Minibinder design against a RelE/ParE family toxin

The starting design is a helical minibinder of 75 residues that rests mainly its second and third helices against a bacterial RelE/ParE family toxin from a type II toxin-antitoxin system.

Target sequence: MQIKILSSAESDLEEGYGFYAANSLELADYFLDSLYSDIGSLAIYGGIHPIIFGYYRLVSKRFPFAVYYRMSQNIVLVMAVLDCRRNPSWIHKRLMQS

Starting design: MAQEIYKKLYEKLGKGEDAQDAFGQFEIELFKAGLRDKFDKSVELFNEKYFEEDYEFLGEFLEKNREEFEKIINQ

Binder Ile28, Phe31 and Phe39 lie against a helical patch around target Leu27. Binder Val43, Phe46 and Asn47 follow the stretch from target Val59 to Pro64, while binder Gln20, Phe23, Glu27 and Leu58 gather around target Arg85. All structures here, and all effects on binding, are computational estimates rather than measurements. Each round makes substitutions in the best binder so far, called the parent.

Round 1. The binder takes glutamate in place of Gln20, leucine in place of Phe31 and methionine in place of Phe39. The glutamine hydrogen-bonds to target Asp83, and both rings touch target Leu27. In the prediction, this variant seems to bind far less strongly than the parent. Its placement is uncertain, but reduced aromatic packing and an acid beside target Asp83 are plausible causes.

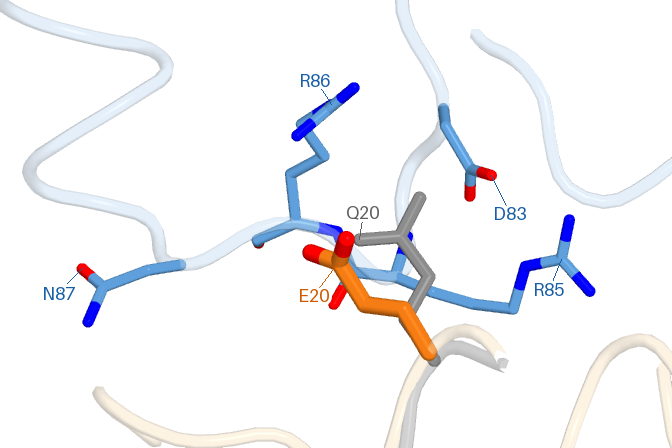
Glutamate (orange) in place of binder Gln20 (gray), with target Asp83, Arg85 and Arg86 (blue). Only one of the repeated predictions is pictured each time, with dashes for its possible hydrogen bonds; some don't hold up in repeat predictions, and the text doesn't count them.

Round 2. The substitutions are aspartate in place of Glu27, tyrosine in place of Phe39, and threonine in place of both Asp40 and Val43. The glutamate forms a salt bridge with target Arg85, the phenylalanine and valine meet target Phe63, and Asp40 grazes target Tyr30. The set is predicted to be unfavorable for binding. No reliable complex emerges, though a shorter acid might struggle to reach the arginine.

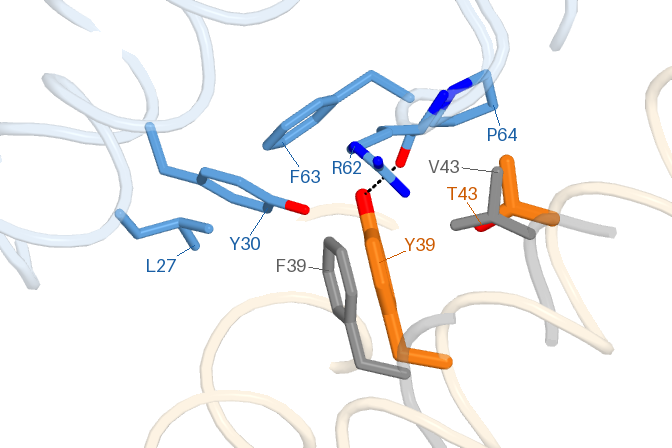
Tyrosine and threonine in place of binder Phe39 and Val43, with target Leu27, Tyr30 and Phe63.

Round 3. Methionine goes in place of Phe31, Phe39 and Glu56, and isoleucine in place of Phe46. The first two rings share target Leu27, Phe46 lies against target Pro64, Cys84 and Arg85, and Glu56 brushes target Asn87 and Pro88. These changes appear to impair predicted binding severely. The new contacts are unresolved; aliphatic side chains may be poor substitutes for broad ring faces here.

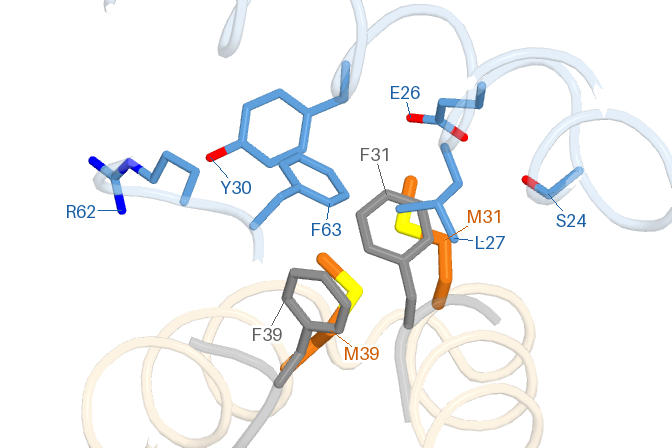
Methionine in place of binder Phe31 and Phe39, with target Leu27, Tyr30 and Phe63.

Round 4. This variant has aspartate in place of Phe31, histidine in place of Arg36 and lysine in place of Leu58. The first two original residues touch target Tyr30, and the leucine touches target Arg85. Applied to the parent, the substitutions strongly disfavor modelled binding. There is no dependable pose, but a charge on a hydrophobic patch and a lysine near an arginine could both be costly.

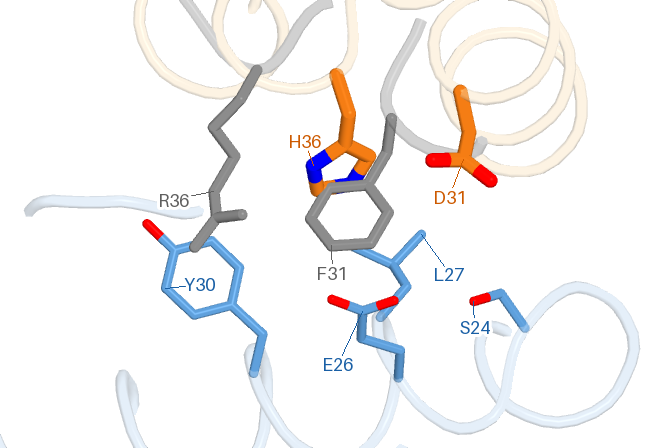
Aspartate and histidine in place of binder Phe31 and Arg36, overlaid on the parent's pose, with target Glu26, Leu27 and Tyr30.

Round 5. Histidine goes in place of Ile28, tyrosine in place of Asn47 and Phe51, and phenylalanine in place of Tyr55. The isoleucine nestles among target Phe19, Tyr20, Asn23 and Leu27, and the asparagine hydrogen-bonds to the backbone of target Ser60. Binder Phe51 meets target Cys84, and binder Tyr55 skims target Pro88. Predicted binding seems much weaker than the parent's. The variant cannot be placed reliably; disturbed nonpolar packing and loss of the backbone bond may contribute.

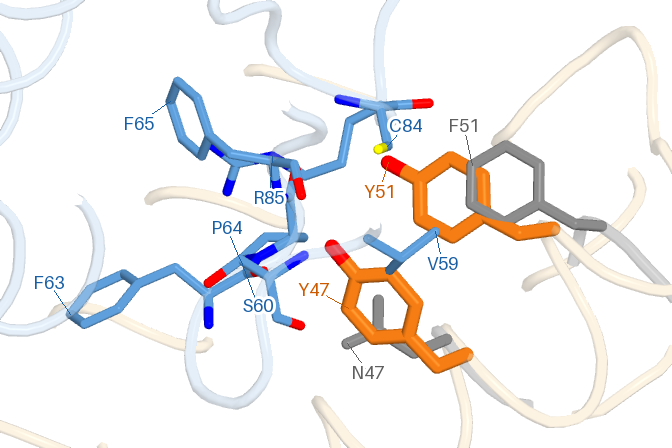
Tyrosine in place of binder Asn47 and Phe51, overlaid on the parent's pose, with target Val59, Ser60 and Cys84.

Round 6. The binder takes tyrosine in place of Phe23, serine in place of Phe39 and tryptophan in place of Leu58. Its Phe23 and Leu58 contact target Arg85, and its Phe39 spans target Leu27 and Phe63. The combination is computed to be highly unfavorable for binding. The geometry is unclear, but serine may leave a gap while the larger rings crowd the arginine.

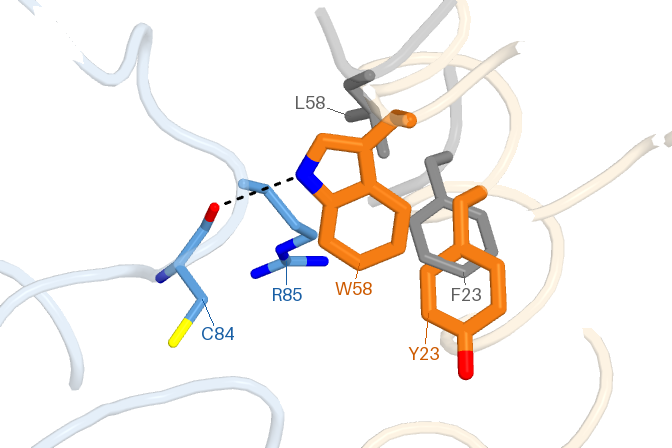
Tryptophan and tyrosine in place of binder Leu58 and Phe23, with target Cys84 and Arg85.

Round 7. Asparagine goes in place of Gln20, methionine in place of Asn47 and proline in place of Leu58. The original amides hydrogen-bond to target Asp83 and the target Ser60 backbone, respectively, and the leucine touches target Arg85. The changes appear to impair modelled binding. Binder Asn20 and Pro58 still touch that arginine, and Met47 rests on target Val59, Pro64 and Cys84. The hydrogen bonds are gone, however, and the added packing probably cannot compensate. Proline may also strain the fourth helix.

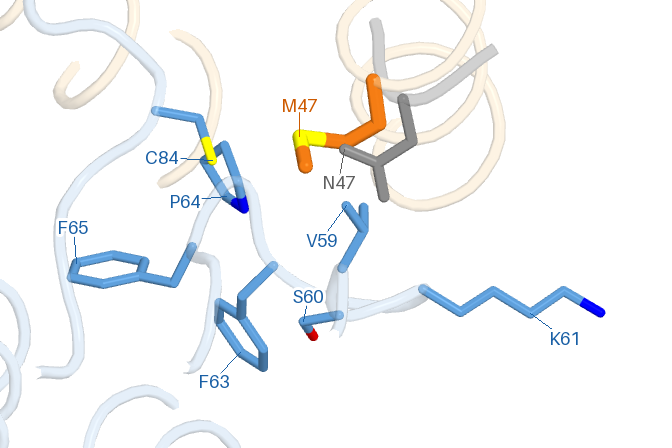
Methionine in place of binder Asn47, with target Val59, Ser60, Pro64 and Cys84.

Round 8. The substitutions are lysine in place of Glu27, glycine in place of Phe31, and tyrosine in place of Phe46 and Phe57. Binder Glu27 and Phe46 engage target Arg85, Phe31 covers target Glu26, Leu27 and Tyr30, and Phe57 just reaches target Asn87. Applied to the parent, they heavily disfavor predicted binding. No trustworthy pose results. Lysine would be expected to repel the arginine, and glycine offers neither packing nor helix support.

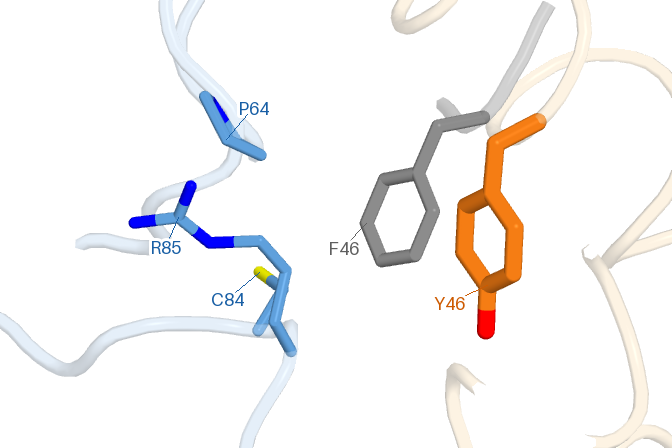
Tyrosine in place of binder Phe46, overlaid on the parent's pose, with target Pro64, Cys84 and Arg85.

Round 9. This variant carries alanine in place of Phe23, serine in place of Phe31, tryptophan in place of Phe39 and glutamine in place of Phe46. The first and last of these phenylalanines touch target Arg85, and the others target Leu27. As modelled, it seems to bind far less strongly than the parent. Its contacts cannot be assigned, but a single larger ring is unlikely to replace so much aromatic surface.

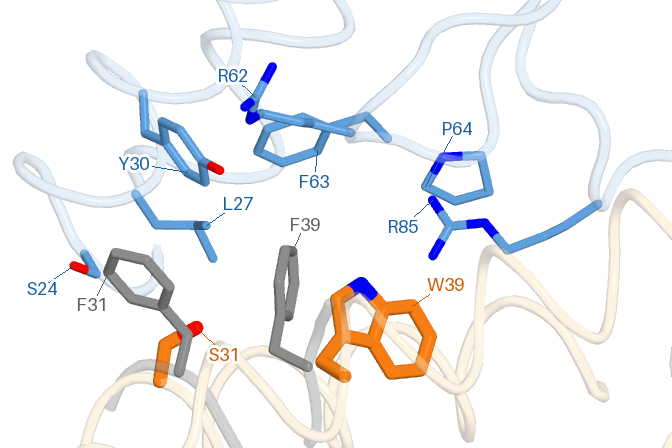
Tryptophan and serine in place of binder Phe39 and Phe31, overlaid on the parent's pose, with target Leu27, Tyr30 and Phe63.

Round 10. Serine goes in place of Gly24, lysine in place of Arg36 and phenylalanine in place of Tyr55. The glycine grazes target Arg85, the arginine leans on target Tyr30, and the tyrosine skims target Pro88. The set is predicted to be highly favorable for binding, and this variant becomes the parent. Binder Ser24 hydrogen-bonds to target Arg85, binder Lys36 and Asp40 to target Tyr30, and binder Asn47 additionally to the target Phe63 backbone. Binder Phe39 now also meets target Tyr30, while Phe55 makes no lasting contact. The richer polar network may explain the gain, although no substitution is isolated.

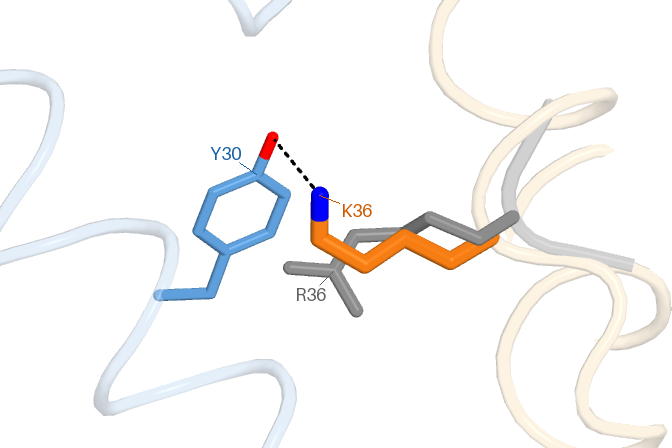
Lysine in place of binder Arg36, with target Tyr30.

Round 11. The binder takes glycine in place of Ser24, arginine in place of Lys36, methionine in place of Phe39 and alanine in place of Phe51. The serine bonds to target Arg85 and the lysine to target Tyr30. Binder Phe39 touches target Leu27, Tyr30 and Phe63, and binder Phe51 covers target Arg57, Val59 and Cys84. The changes appear to impair computed binding. Those hydrogen bonds vanish, the methionine misses target Phe63, and the alanine hardly reaches target Arg57. These losses probably outweigh new contacts, including a hydrogen bond from binder Glu27 to target Tyr20.

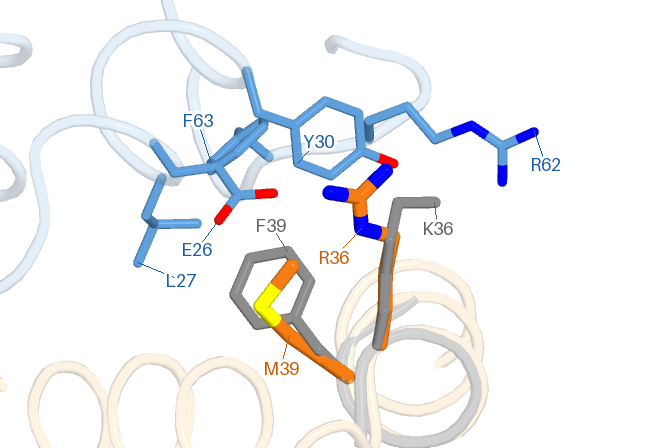
Methionine and arginine in place of binder Phe39 and Lys36, with target Leu27, Tyr30 and Phe63.

Round 12. Leucine goes in place of Tyr6 and Glu27, arginine in place of Lys36, and glutamate in place of Lys64. Binder Glu27 pairs with target Arg85 and Lys36 bonds to target Tyr30; the others have no steady contact. Applied to the parent, the substitutions disfavor predicted binding. Binder Leu27 only brushes target Pro64 and Arg85. New salt bridges, from binder Arg36 to target Glu26 and binder Asp40 to target Arg62, apparently do not repay the lost interactions.

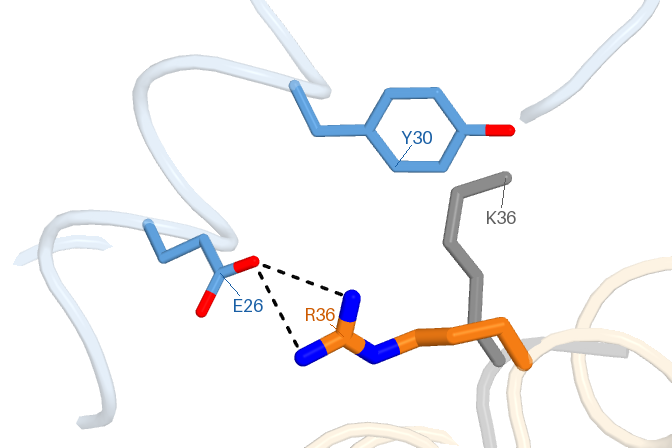
Arginine in place of binder Lys36, with target Glu26 and Tyr30.

Round 13. The substitutions are arginine in place of Gln20, leucine in place of Glu27 and glutamate in place of Gln75. In this parent, Gln20 lies against target Arg85 and Arg86, Glu27 pairs with the former, and Gln75 has no regular partner. The variant seems to bind less strongly in the prediction. Binder Arg20 forms a salt bridge with target Asp83 but sits near the like charge of target Arg86. That repulsion and the lost bridge to target Arg85 are likely costs.

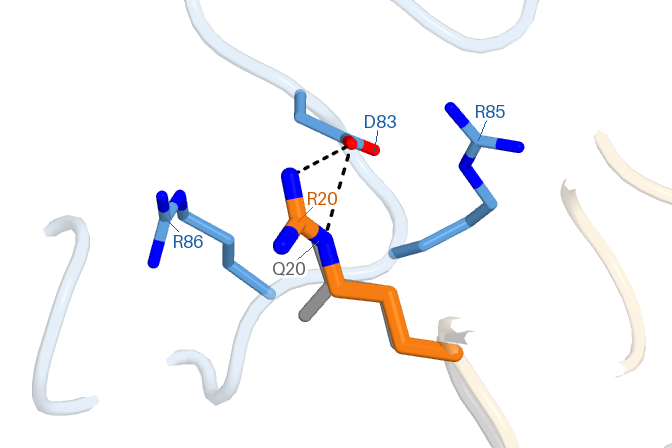
Arginine in place of binder Gln20, with target Asp83, Arg85 and Arg86.

Round 14. Glutamine goes in place of Glu27, leucine in place of Ile28 and methionine in place of Asn47. The originals respectively pair with target Arg85, fill the patch by target Leu27, and bond to the backbone of target Ser60 and Phe63. The set is modelled as unfavorable for binding. Glutamine keeps only a hydrogen bond to the arginine, leucine loses target Leu27, and methionine trades backbone bonds for packing. Charge, branching and hydrogen bonding may each matter.

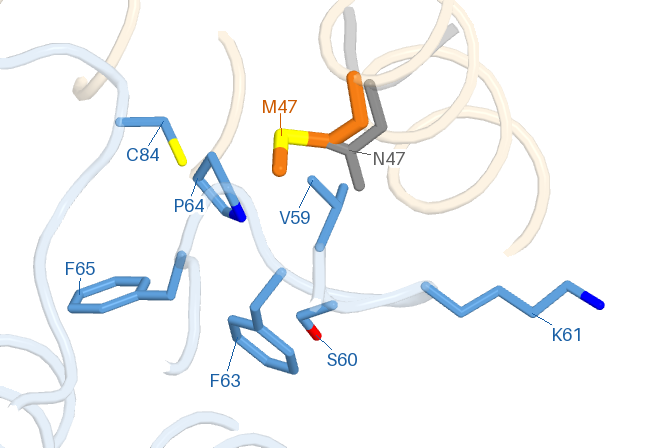
Methionine in place of binder Asn47, with target Val59, Ser60, Phe63 and Pro64.

Round 15. This variant has proline in place of Phe31, arginine in place of Lys36 and valine in place of Leu58. The ring covers target Glu26, Leu27 and Tyr30, the lysine bonds to that tyrosine, and the leucine touches target Arg85. The changes appear to impair predicted binding greatly. Valine keeps its contact, but proline reaches only target Leu27, and target Tyr30 loses its hydrogen bonds to the binder and its contact with binder Phe39. The missing ring and a proline within the helix plausibly loosen the whole patch.

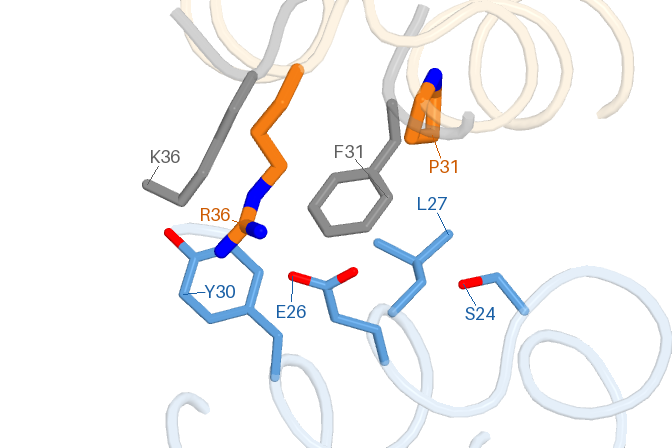
Proline and arginine in place of binder Phe31 and Lys36, with target Glu26, Leu27 and Tyr30.

Round 16. The binder takes alanine in place of Gly14, tyrosine in place of Gln20, glycine in place of Asp54 and arginine in place of Glu63. Only the glutamine has steady contacts, with target Arg85 and Arg86. Applied to the parent, the substitutions favor predicted binding, and all are carried forward. Binder Tyr20 hydrogen-bonds to target Asp83 and lies against it and target Arg85, although binder Ser24 loses its bond to that arginine. The tyrosine offers a plausible explanation, but its effect cannot be separated from the others.

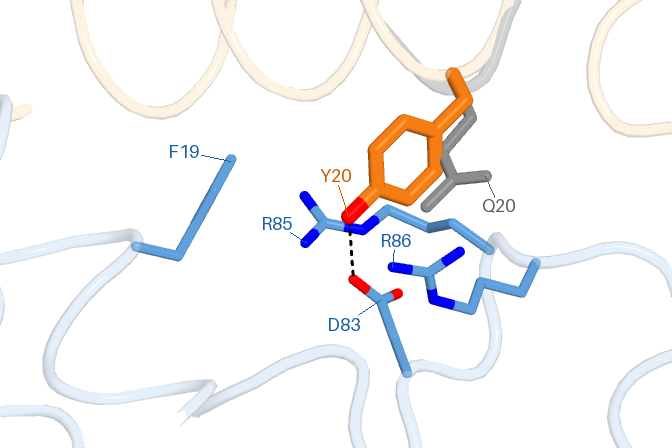
Tyrosine in place of binder Gln20, with target Phe19, Asp83, Arg85 and Arg86.

Round 17. In the binder, phenylalanine goes in place of Tyr20, leucine in place of Asp40 and arginine in place of Phe46. The tyrosine bonds to target Asp83, the aspartate bonds to target Tyr30, and Phe46 contacts target Pro64, Cys84 and Arg85. Computed binding seems far weaker than the parent's. The arrangement is uncertain, but removing hydrogen-bonding groups and bringing positive charge near target Arg85 could both hurt.

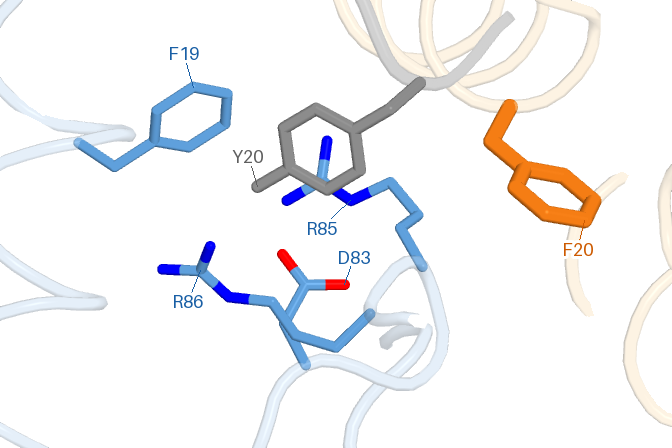
Phenylalanine in place of binder Tyr20, with target Phe19, Asp83, Arg85 and Arg86.

Round 18. The substitutions are proline in place of Asp40, tyrosine in place of Phe46 and methionine in place of Phe51. The aspartate bonds to target Tyr30, and both rings touch target Cys84. The combination is predicted to be very unfavorable for binding. No reliable structure explains this, though proline may distort the third helix and the added hydroxyl may fit poorly.

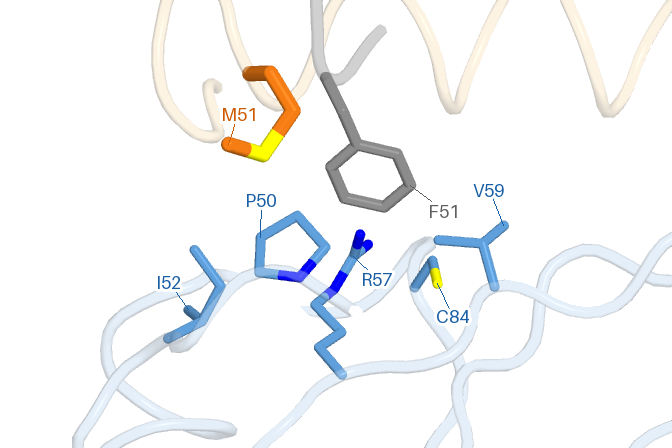
Methionine in place of binder Phe51, with target Arg57, Val59 and Cys84.

The best design overall comes from round 16. It combines binder Ser24, Lys36 and Phe55 from round 10 with Ala14, Tyr20, Gly54 and Arg63. Its interface is modelled with confidence, and its predicted binding is far better than the starting design's.

Final design: MAQEIYKKLYEKLAKGEDAYDAFSQFEIELFKAGLKDKFDKSVELFNEKYFEEGFEFLGEFLRKNREEFEKIINQ

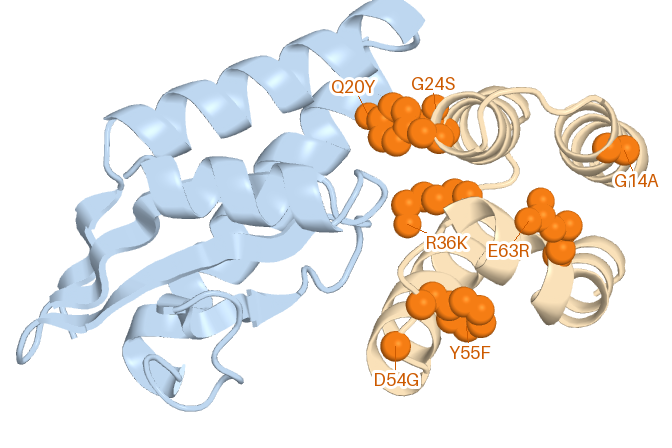
The final complex, with the target pale blue, the binder pale orange and side chains that differ from the start as orange spheres.

The predictions favor a hydrophobic, largely aromatic binder face edged with specific polar partners, although grouped substitutions make each positional preference an inference. Binder Ile28, Phe31 and Phe39 cover the patch around target Leu27, while binder Val43, Phe46 and Phe51 cover the surface around target Pro64 and Cys84. Every variant that replaces binder Phe31 or Phe46 fares far worse.

Around target Asp83 and Arg85, the favored binder has glutamate at 27, phenylalanine at 23 and a hydrogen-bonding tyrosine ring at 20, with a small serine at 24 against target Phe19. Lysine at 36 and aspartate at 40 supply hydrogen bonds to target Tyr30, and asparagine at 47 supplies them to the target backbone. The predictions argue against shrinking the central rings or replacing them with charged residues, removing the acid at 27, exchanging the backbone bonds at 47 for packing alone, and putting proline in the interface helices.